# Mutations in a minibinder against a Streptomyces DUF6892 protein

The target is a DUF6892 domain-containing protein from Streptomyces, and the sequence used may represent a single domain. The site combines a partly nonpolar helical surface with loops rich in glycine, alanine and acidic residues. All structures and binding effects described here are computed, not measured.

Target sequence: MAAFKDFNLKLVVIDVLMYRQGLLTPAFDLDTRMRERGIEIPAVYVLENDIDDEILDESRTFFEELVIADELLAEVDLLCFDAGQEIYRHCAPAWGGEDDLFDIRSLDDLALLPNLKRVTAVHDGVLVAPGKWETFAARGIEAS

Starting binder, 63 residues: MYMSKTEYYLERLKEIYDQILEHYEAAVEEGDEEKAEKLKGFVDLVIDMLKEAEVRYEAELRQ

Here is the predicted structure of the unmutated complex.
Amino acid sequence: MAAFKDFNLKLVVIDVLMYRQGLLTPAFDLDTRMRERGIEIPAVYVLENDIDDEILDESRTFFEELVIADELLAEVDLLCFDAGQEIYRHCAPAWGGEDDLFDIRSLDDLALLPNLKRVTAVHDGVLVAPGKWETFAARGIEAS
Amino acid sequence: MYMSKTEYYLERLKEIYDQILEHYEAAVEEGDEEKAEKLKGFVDLVIDMLKEAEVRYEAELRQ
């Protein structure tokens, strides 16, 4: 059973498996869930309630509790640290990227990804872990 | 080439603006005055947020 120490890194892994590859199913779809609660426009809801700078409780609970099988983690060969990933819209529908809400500060969980070969958006994205370039180089991971 | 967080924020705000505007126009078409007035307020808010985000982006480019 894999346990992530860094929730924001877990989100990037989930983005790959759930939204890019479709291997982790069923996908969490915030719009559908909020419509079931009578919320037609999620961005308006969070702006109206001044929670546009937070991960919604329903999203946090779902992704924190999500258990990812080791065989799925082994399928991850590329991570992108881009600020525009789909999972962020399912967590904070009006998130603007100007804060540290999704910043990844530790790469210790790379140990959970035995087949990771390449990472992208290392400089300009959400990855702010100290020593990140050295960590990738030491593990033989191509970083750009 | 990957874009900065500020560039992504500009694009996201444009998407939000389009979404709210679409619902606003539908509310007007349906004659739902209360909903239309509320949504117009959020259109104006997002326009202000867009202006502020553009200032930050332009400042980023000057660096």

Each trial mutates the parent sequence, meaning the best design so far, and is compared with it.

## The target's helical surface and acidic loops

Trial 1 changes binder leucine 39 to methionine and leucine 45 to valine, both in helix 2. Leu39 grazes target Ile41 and Val44, while Leu45 has no steady contact. With these mutations, predicted association deteriorates, and the parent sequence stays. Met39 grazes only Ile41, and binder Phe42 loses its contact with target Leu47. The leucines may help position their neighbors.

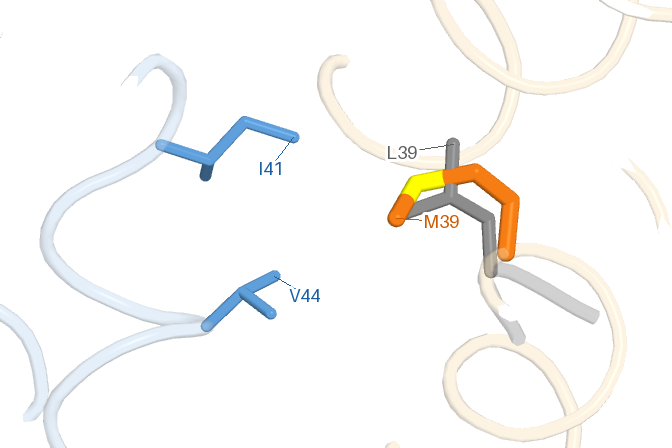
Leucine 39 to methionine near target Ile41 and Val44, with the old side chain gray, the new one orange and target residues blue. The close-ups each come from a single predicted structure, whose polar contacts are dashed; some don't hold up in repeat predictions, and the text doesn't count them.

Trial 2 changes isoleucine 20 to leucine and histidine 23 to tryptophan in binder helix 1. Ile20 rests on target Val44, and His23 on Glu40 and Ile41. When these mutations enter the binder, predicted affinity falls sharply, and both are dropped. No reliable bound arrangement emerges. Altered branching or the bulky indole could fit poorly, but there are no contacts to confirm either.

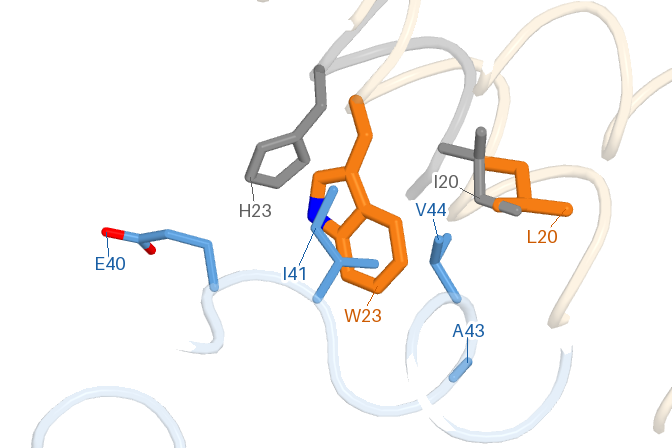
Histidine 23 to tryptophan and isoleucine 20 to leucine, with target Glu40, Ile41, Ala43 and Val44.

Trial 3 changes binder isoleucine 16 to valine and leucine 39 to valine. Ile16, in helix 1, lies against target Ala43 and Ala94, while Leu39 brushes Ile41 and Val44. The variant's predicted affinity is far below that of the parent sequence, which is retained. Its placement on the target is uncertain. Each mutation removes a carbon, possibly leaving gaps in the nonpolar packing.

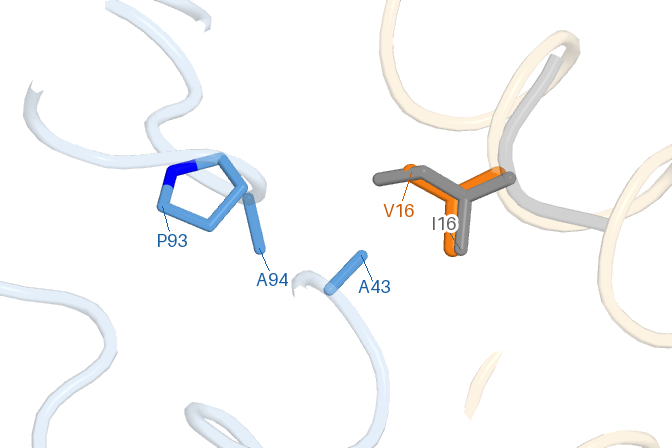
Isoleucine 16 to valine, with target Ala43, Pro93 and Ala94.

Trial 4 changes binder lysine 5 to threonine in helix 1 and lysine 35 to tyrosine in helix 2. Lys5 touches target Gly97 and forms a salt bridge with Asp103, while Lys35 pairs with target Glu40. With these mutations, modelled association deteriorates greatly, and neither is kept. The complex is no longer well defined. Removing positive partners for the target's carboxylates is a plausible cause, although the two effects cannot be separated.

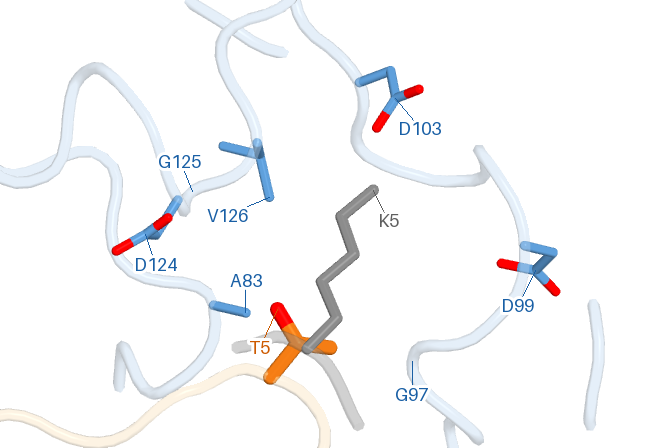
Lysine 5 to threonine among target residues including Gly97, Asp99 and Asp103.

## Helix 1, from target Ile41 to the Trp95 loop

Trial 5 changes binder glutamine 19 to glutamate and glutamate 25 to lysine. Gln19 lies against target Ile41, and Glu25 has no lasting contact. When both are introduced, predicted affinity rises, and the variant becomes the parent sequence. Glu19 still meets Ile41, and Lys25 stays off the target. Elsewhere, binder Tyr9 gains contact with target Trp95, and binder Arg56 with target Glu98. The mutated residues' own contacts do not explain the gain, which may reflect a small shift in seating.

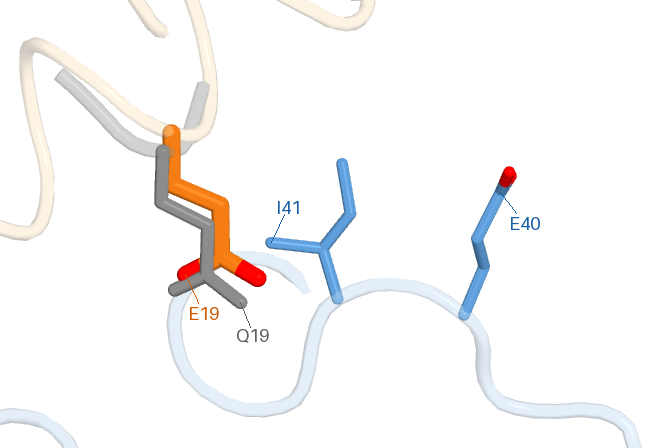
Glutamine 19 to glutamate, with target Glu40 and Ile41.

Trial 6 changes binder arginine 12 to lysine and glutamate 15 to asparagine. Arg12 hydrogen-bonds to the backbone of target Pro93 and lies against target Arg89 despite their like charges. Glu15 only grazes Arg89 in this parent sequence. The variant's computed affinity is lower, so it is set aside. Lys12 touches target Ala94 without the Pro93 bond, and Asn15 makes no steady contact. Arginine's flat guanidinium group may combine packing and hydrogen bonding better than lysine's amine, though losing the acid near Arg89 could also matter.

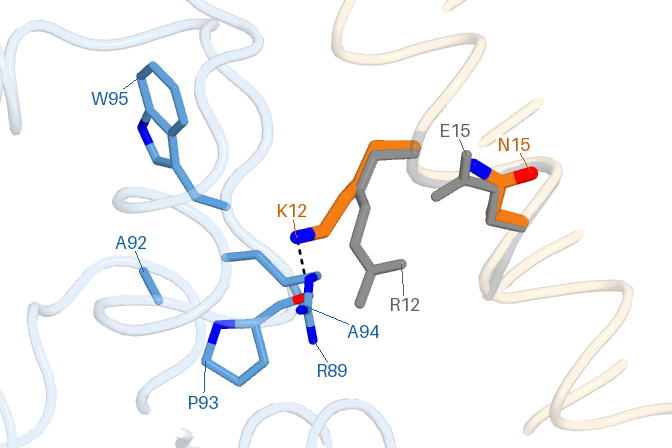
Arginine 12 to lysine and glutamate 15 to asparagine, with target Arg89, Pro93 and Ala94.

Trial 7 pairs arginine 12 to lysine with tyrosine 2 to phenylalanine in the binder's N-terminal loop. Arg12 meets target Arg89 and Pro93, while Tyr2 contacts target Cys80, Asp82, Thr120 and Ala121. With this pair, predicted association weakens, and the parent sequence stands. Phe2 retains only Thr120 and Ala121. Lys12 keeps the Pro93 bond and touches Ala94 and Gly96, but sits near Arg89's charge without packing against it. Binder Tyr9 gains a backbone bond to target Gly96, while binder Met3, Lys5 and Tyr8 lose interactions with target Asp82, Asp99 and Trp95, respectively. Both Lys12 variants lack the Arg89 packing, a possible shared cause that neither isolates.

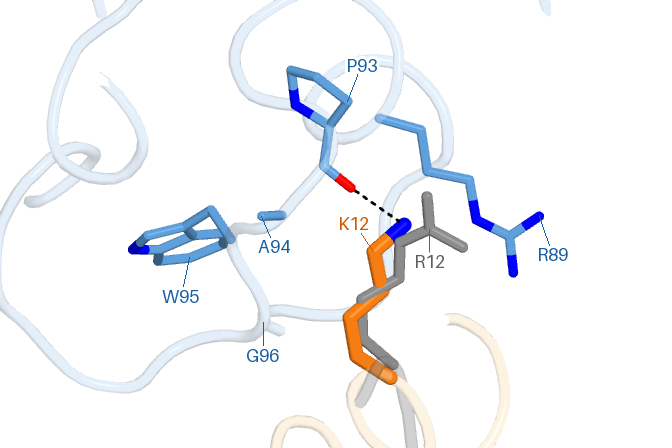
Arginine 12 to lysine, with target Arg89 and Pro93 through Gly96.

Trial 8 changes binder glutamate 15 to glutamine and glutamate 19 to lysine. Glu15 brushes target Arg89, and Glu19 rests on target Ile41. When these are put into the binder, expected affinity falls steeply, and they are discarded. Gln15 still brushes Arg89, but Lys19 only skims Ile41. Looser packing may contribute, though such small contact changes hardly explain so large a loss.

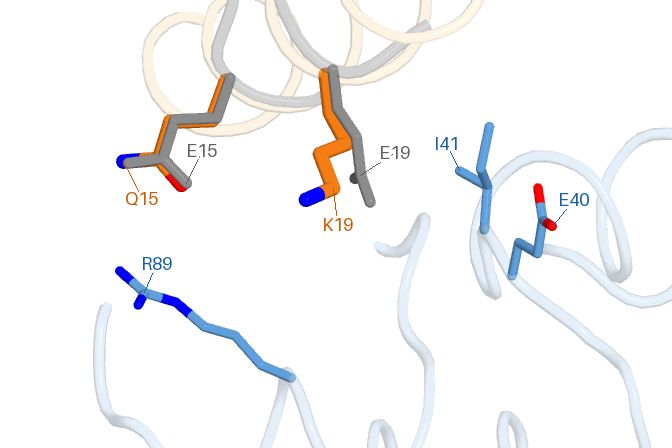
Glutamate 19 to lysine and glutamate 15 to glutamine, with target Glu40, Ile41 and Arg89.

Trial 9 changes binder glutamate 7 to arginine and tyrosine 9 to glycine. Glu7 has no steady contact, while Tyr9 lies on target Trp95 and Gly96. The variant's predicted affinity is greatly increased, and it becomes the parent sequence. Arg7 stays off the target and Gly9 only grazes Trp95 and Gly96, but binder Met3 now nestles against target Asp82, Ala83 and Gly84. Removing the ring may let this end of the binder settle closer, and Arg7 may suit the acidic target at longer range. Neither mutation can be credited alone.

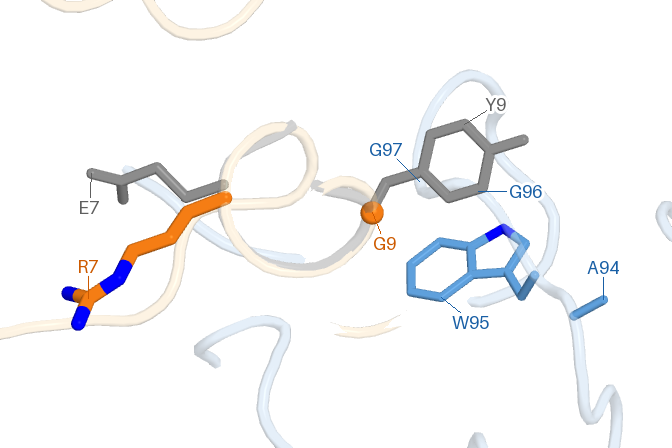
Tyrosine 9 to glycine and glutamate 7 to arginine, with target Ala94 through Gly97.

## The binder's N-terminal loop and the patch around target Glu40

Trial 10 changes binder methionine 3 to asparagine and histidine 23 to arginine. Met3 lies along target Asp82 through Gly84, and its backbone hydrogen-bonds to Asp82 and Ala83. His23 contacts target Glu40 and Ile41. With these mutations, computed association deteriorates markedly, and neither is retained. Asn3 merely grazes target Asp124. Arg23 forms a salt bridge with Glu40 and still touches Ile41, which binder Glu19 no longer does. The new charge pair apparently cannot offset the lost contacts.

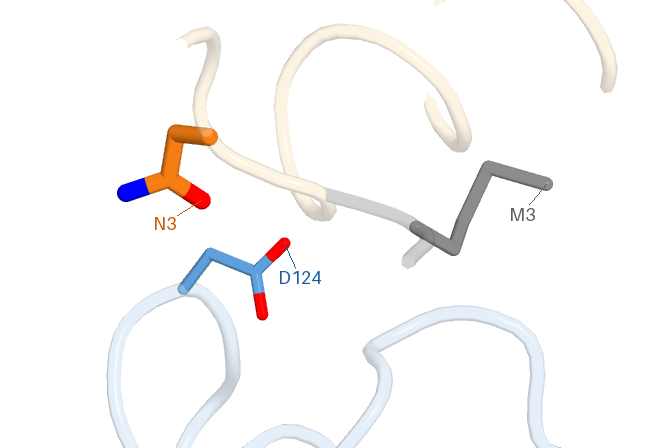
Methionine 3 to asparagine near target Asp124, with the old binder superimposed on the new pose.

Trial 11 changes binder tyrosine 2 to arginine and phenylalanine 42 to valine. Tyr2 now rests on target Ala121 and Asp124 and hydrogen-bonds to the latter, while Phe42 covers target Val44, Leu47 and Glu48. When both are introduced, predicted affinity drops sharply, so the parent sequence stays. Arg2 pairs with Asp124 but loses the ring's packing, and Val42 keeps the same partners. Binder Lys38 and Leu45 gain packing against Glu48 and Leu47, respectively, while Glu19 loses target Ile41. Reduced aromatic surface at either position may be responsible.

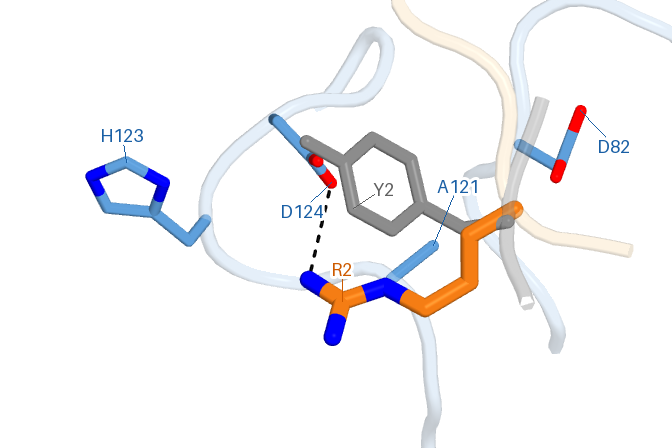
Tyrosine 2 to arginine, with target Asp82, Ala121, His123 and Asp124.

Trial 12 changes binder lysine 38 to asparagine and leucine 39 to lysine. Lys38 forms a salt bridge with target Glu48, and Leu39 skims Ile41 and Val44. The variant's modelled affinity is far lower, and it is dropped. Asn38 has no steady contact, Lys39 pairs with target Glu40, and binder Phe42 loses target Leu47. Losing the Glu48 bridge may matter, as may losing leucine, since every variant at position 39 has fared worse, always alongside another mutation.

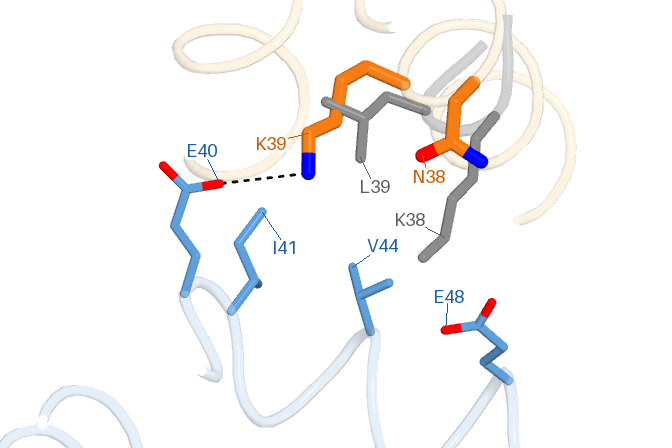
Leucine 39 to lysine and lysine 38 to asparagine, with target Glu40, Ile41, Val44 and Glu48.

Trial 13 changes binder tyrosine 2 to lysine and histidine 23 to arginine. Tyr2 contacts target Ala121 and Asp124, and His23 contacts Glu40 and Ile41. With this pair, predicted association weakens greatly, leaving the parent sequence in place. Lys2 only brushes target Ala121, Asp124 and Ser144, whereas Arg23 keeps histidine's partners and adds a salt bridge to Glu40. The contacts point toward the lost tyrosine, but Arg23 also accompanies the large loss in trial 10 and may contribute.

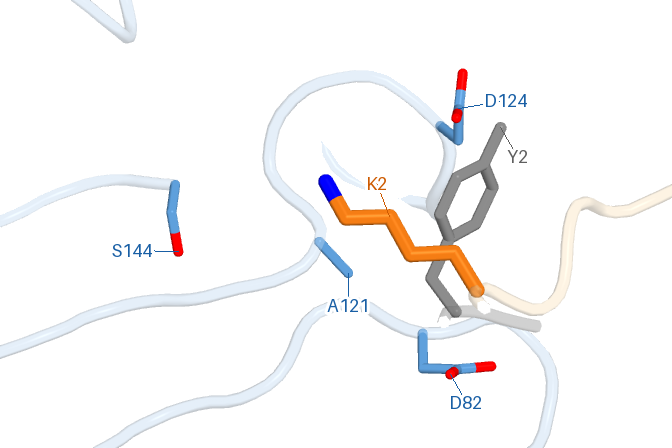
Tyrosine 2 to lysine, with target Asp82, Ala121, Asp124 and Ser144.

## Along the binder's helices

Trial 14 changes binder lysine 5 to aspartate and isoleucine 16 to tyrosine. Lys5 lies against target Trp95 and Gly97, hydrogen-bonds to the Asp99 backbone and pairs with Asp103. Ile16 sits on target Ala43 and Ala94. When these mutations are made, computed affinity falls steeply, and both are rejected. The binder cannot be placed reliably. Aspartate would probably repel the acidic loop, and tyrosine may be too large for the space beside the alanines.

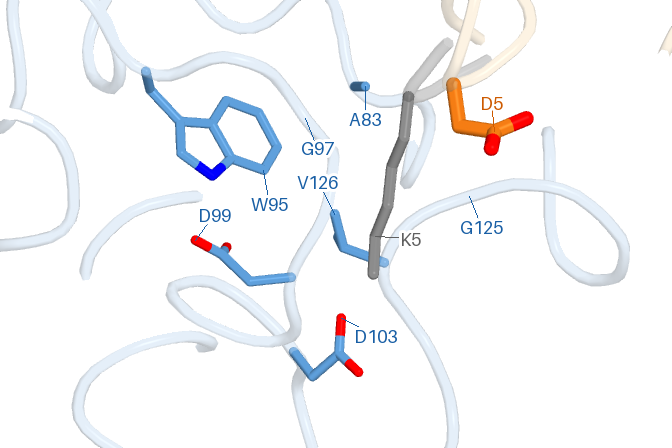
Lysine 5 to aspartate, with the variant superimposed on the earlier design's pose near target Trp95, Gly97, Asp99 and Asp103.

Trial 15 changes glutamate 33 to threonine and valine 55 to alanine in binder helix 2. Neither original residue has a steady target contact. The variant's predicted affinity roughly matches that of the parent sequence, which is kept. The new residues also stay off the target, which probably explains the tolerance.

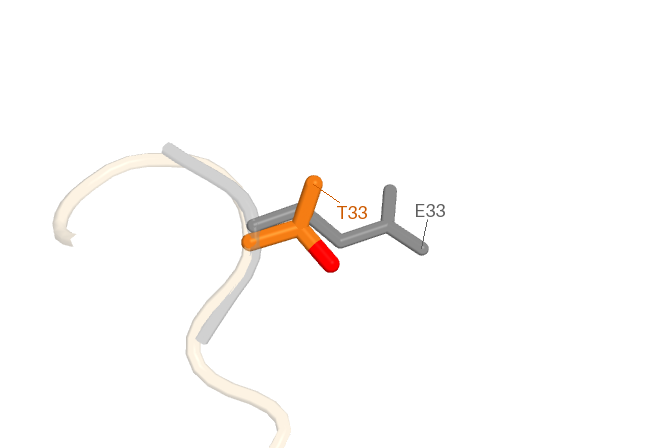
Glutamate 33 to threonine, with no target residue close enough to draw.

## Around target Asp82 and Arg89

Trial 16 changes binder tyrosine 2 to asparagine and methionine 3 to arginine. Tyr2 engages target Ala121 and Asp124, and Met3 covers Asp82 through Gly84. With these mutations, modelled association deteriorates, and neither is carried forward. Asn2 touches only Ala121, and Arg3 keeps only the backbone bond to Asp82, although binder Lys5 gains contact with target Ala83. These polar replacements seem to fit the surface less closely than tyrosine and methionine.

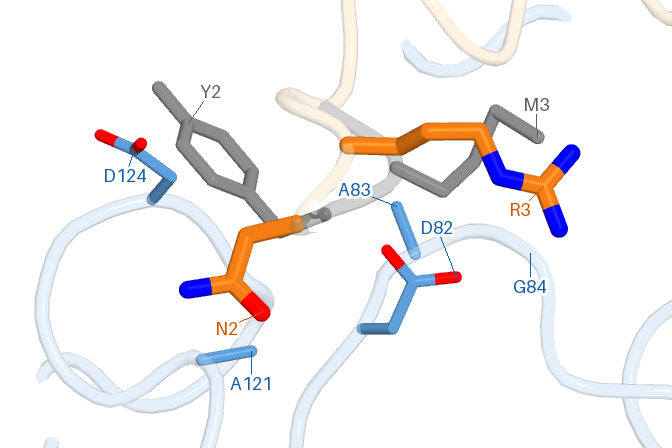
Methionine 3 to arginine and tyrosine 2 to asparagine, with target Asp82 through Gly84, Ala121 and Asp124.

Trial 17 changes binder tyrosine 8 to phenylalanine and arginine 12 to alanine in helix 1. Tyr8 rests on target Ala83 and Trp95, while Arg12 meets Arg89 and bonds to the Pro93 backbone. When both are introduced, predicted affinity falls sharply, and the parent sequence stands. Phe8 keeps its partners and adds target Gly84 and Arg89, but Ala12 only grazes Arg89 and Trp95. Binder Met3 loses its packing along Asp82 through Gly84, while binder Lys5 and Leu45 gain target Val126 and Leu47, respectively. Losing arginine is a likely cause, consistent with trials 6 and 7, though the missing tyrosine hydroxyl may contribute.

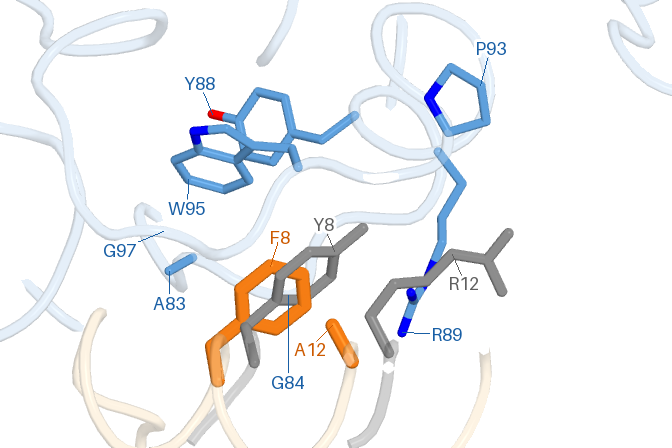
Tyrosine 8 to phenylalanine and arginine 12 to alanine, with target Ala83, Gly84, Arg89, Pro93 and Trp95.

## The interface as a whole

The best design comes from trial 9 and carries glutamate 7 to arginine, tyrosine 9 to glycine, glutamine 19 to glutamate and glutamate 25 to lysine. Its predicted binding is far better than that of the starting binder, and its interface is modelled with confidence.

Final binder: MYMSKTRYGLERLKEIYDEILEHYKAAVEEGDEEKAEKLKGFVDLVIDMLKEAEVRYEAELRQ

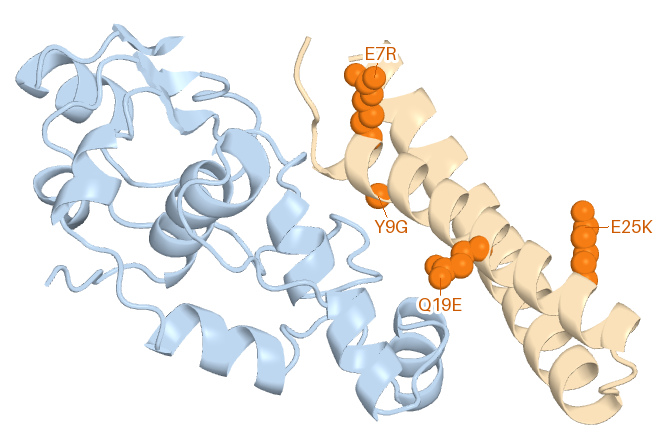
The final complex, with the target pale blue, the binder pale orange and side chains that differ from the start as orange spheres.

Because mutations come in pairs, preferences at single positions remain inferences. Against the target's loops, the predictions favor tyrosine at binder position 2 for Ala121 and Asp124, methionine at 3 for Asp82 through Gly84, lysine at 5 for Asp103, and arginine at 12 for Arg89 and the Pro93 backbone. Binder Tyr8 supplies an aromatic contact with target Trp95, and glycine at 9 is favored together with arginine at 7.

Around the target's helical surface, the predictions favor keeping the binder's nonpolar Ile16, Ile20, Leu39 and Phe42, along with His23 and the combination of Glu19 and Lys25. Binder Lys35 and Lys38 provide positive partners for target Glu40 and Glu48. Binder Met49 and Arg56 contact target Leu47 and Glu98, respectively, but are untested.

The predictions disfavor resizing the nonpolar side chains on that surface, removing the lysine salt bridges and replacing Arg12. They also disfavor trading packing for charge: although the site is acidic, the variants whose mutated residues form a new salt bridge to target Glu40 or Asp124 are all predicted to bind far more weakly.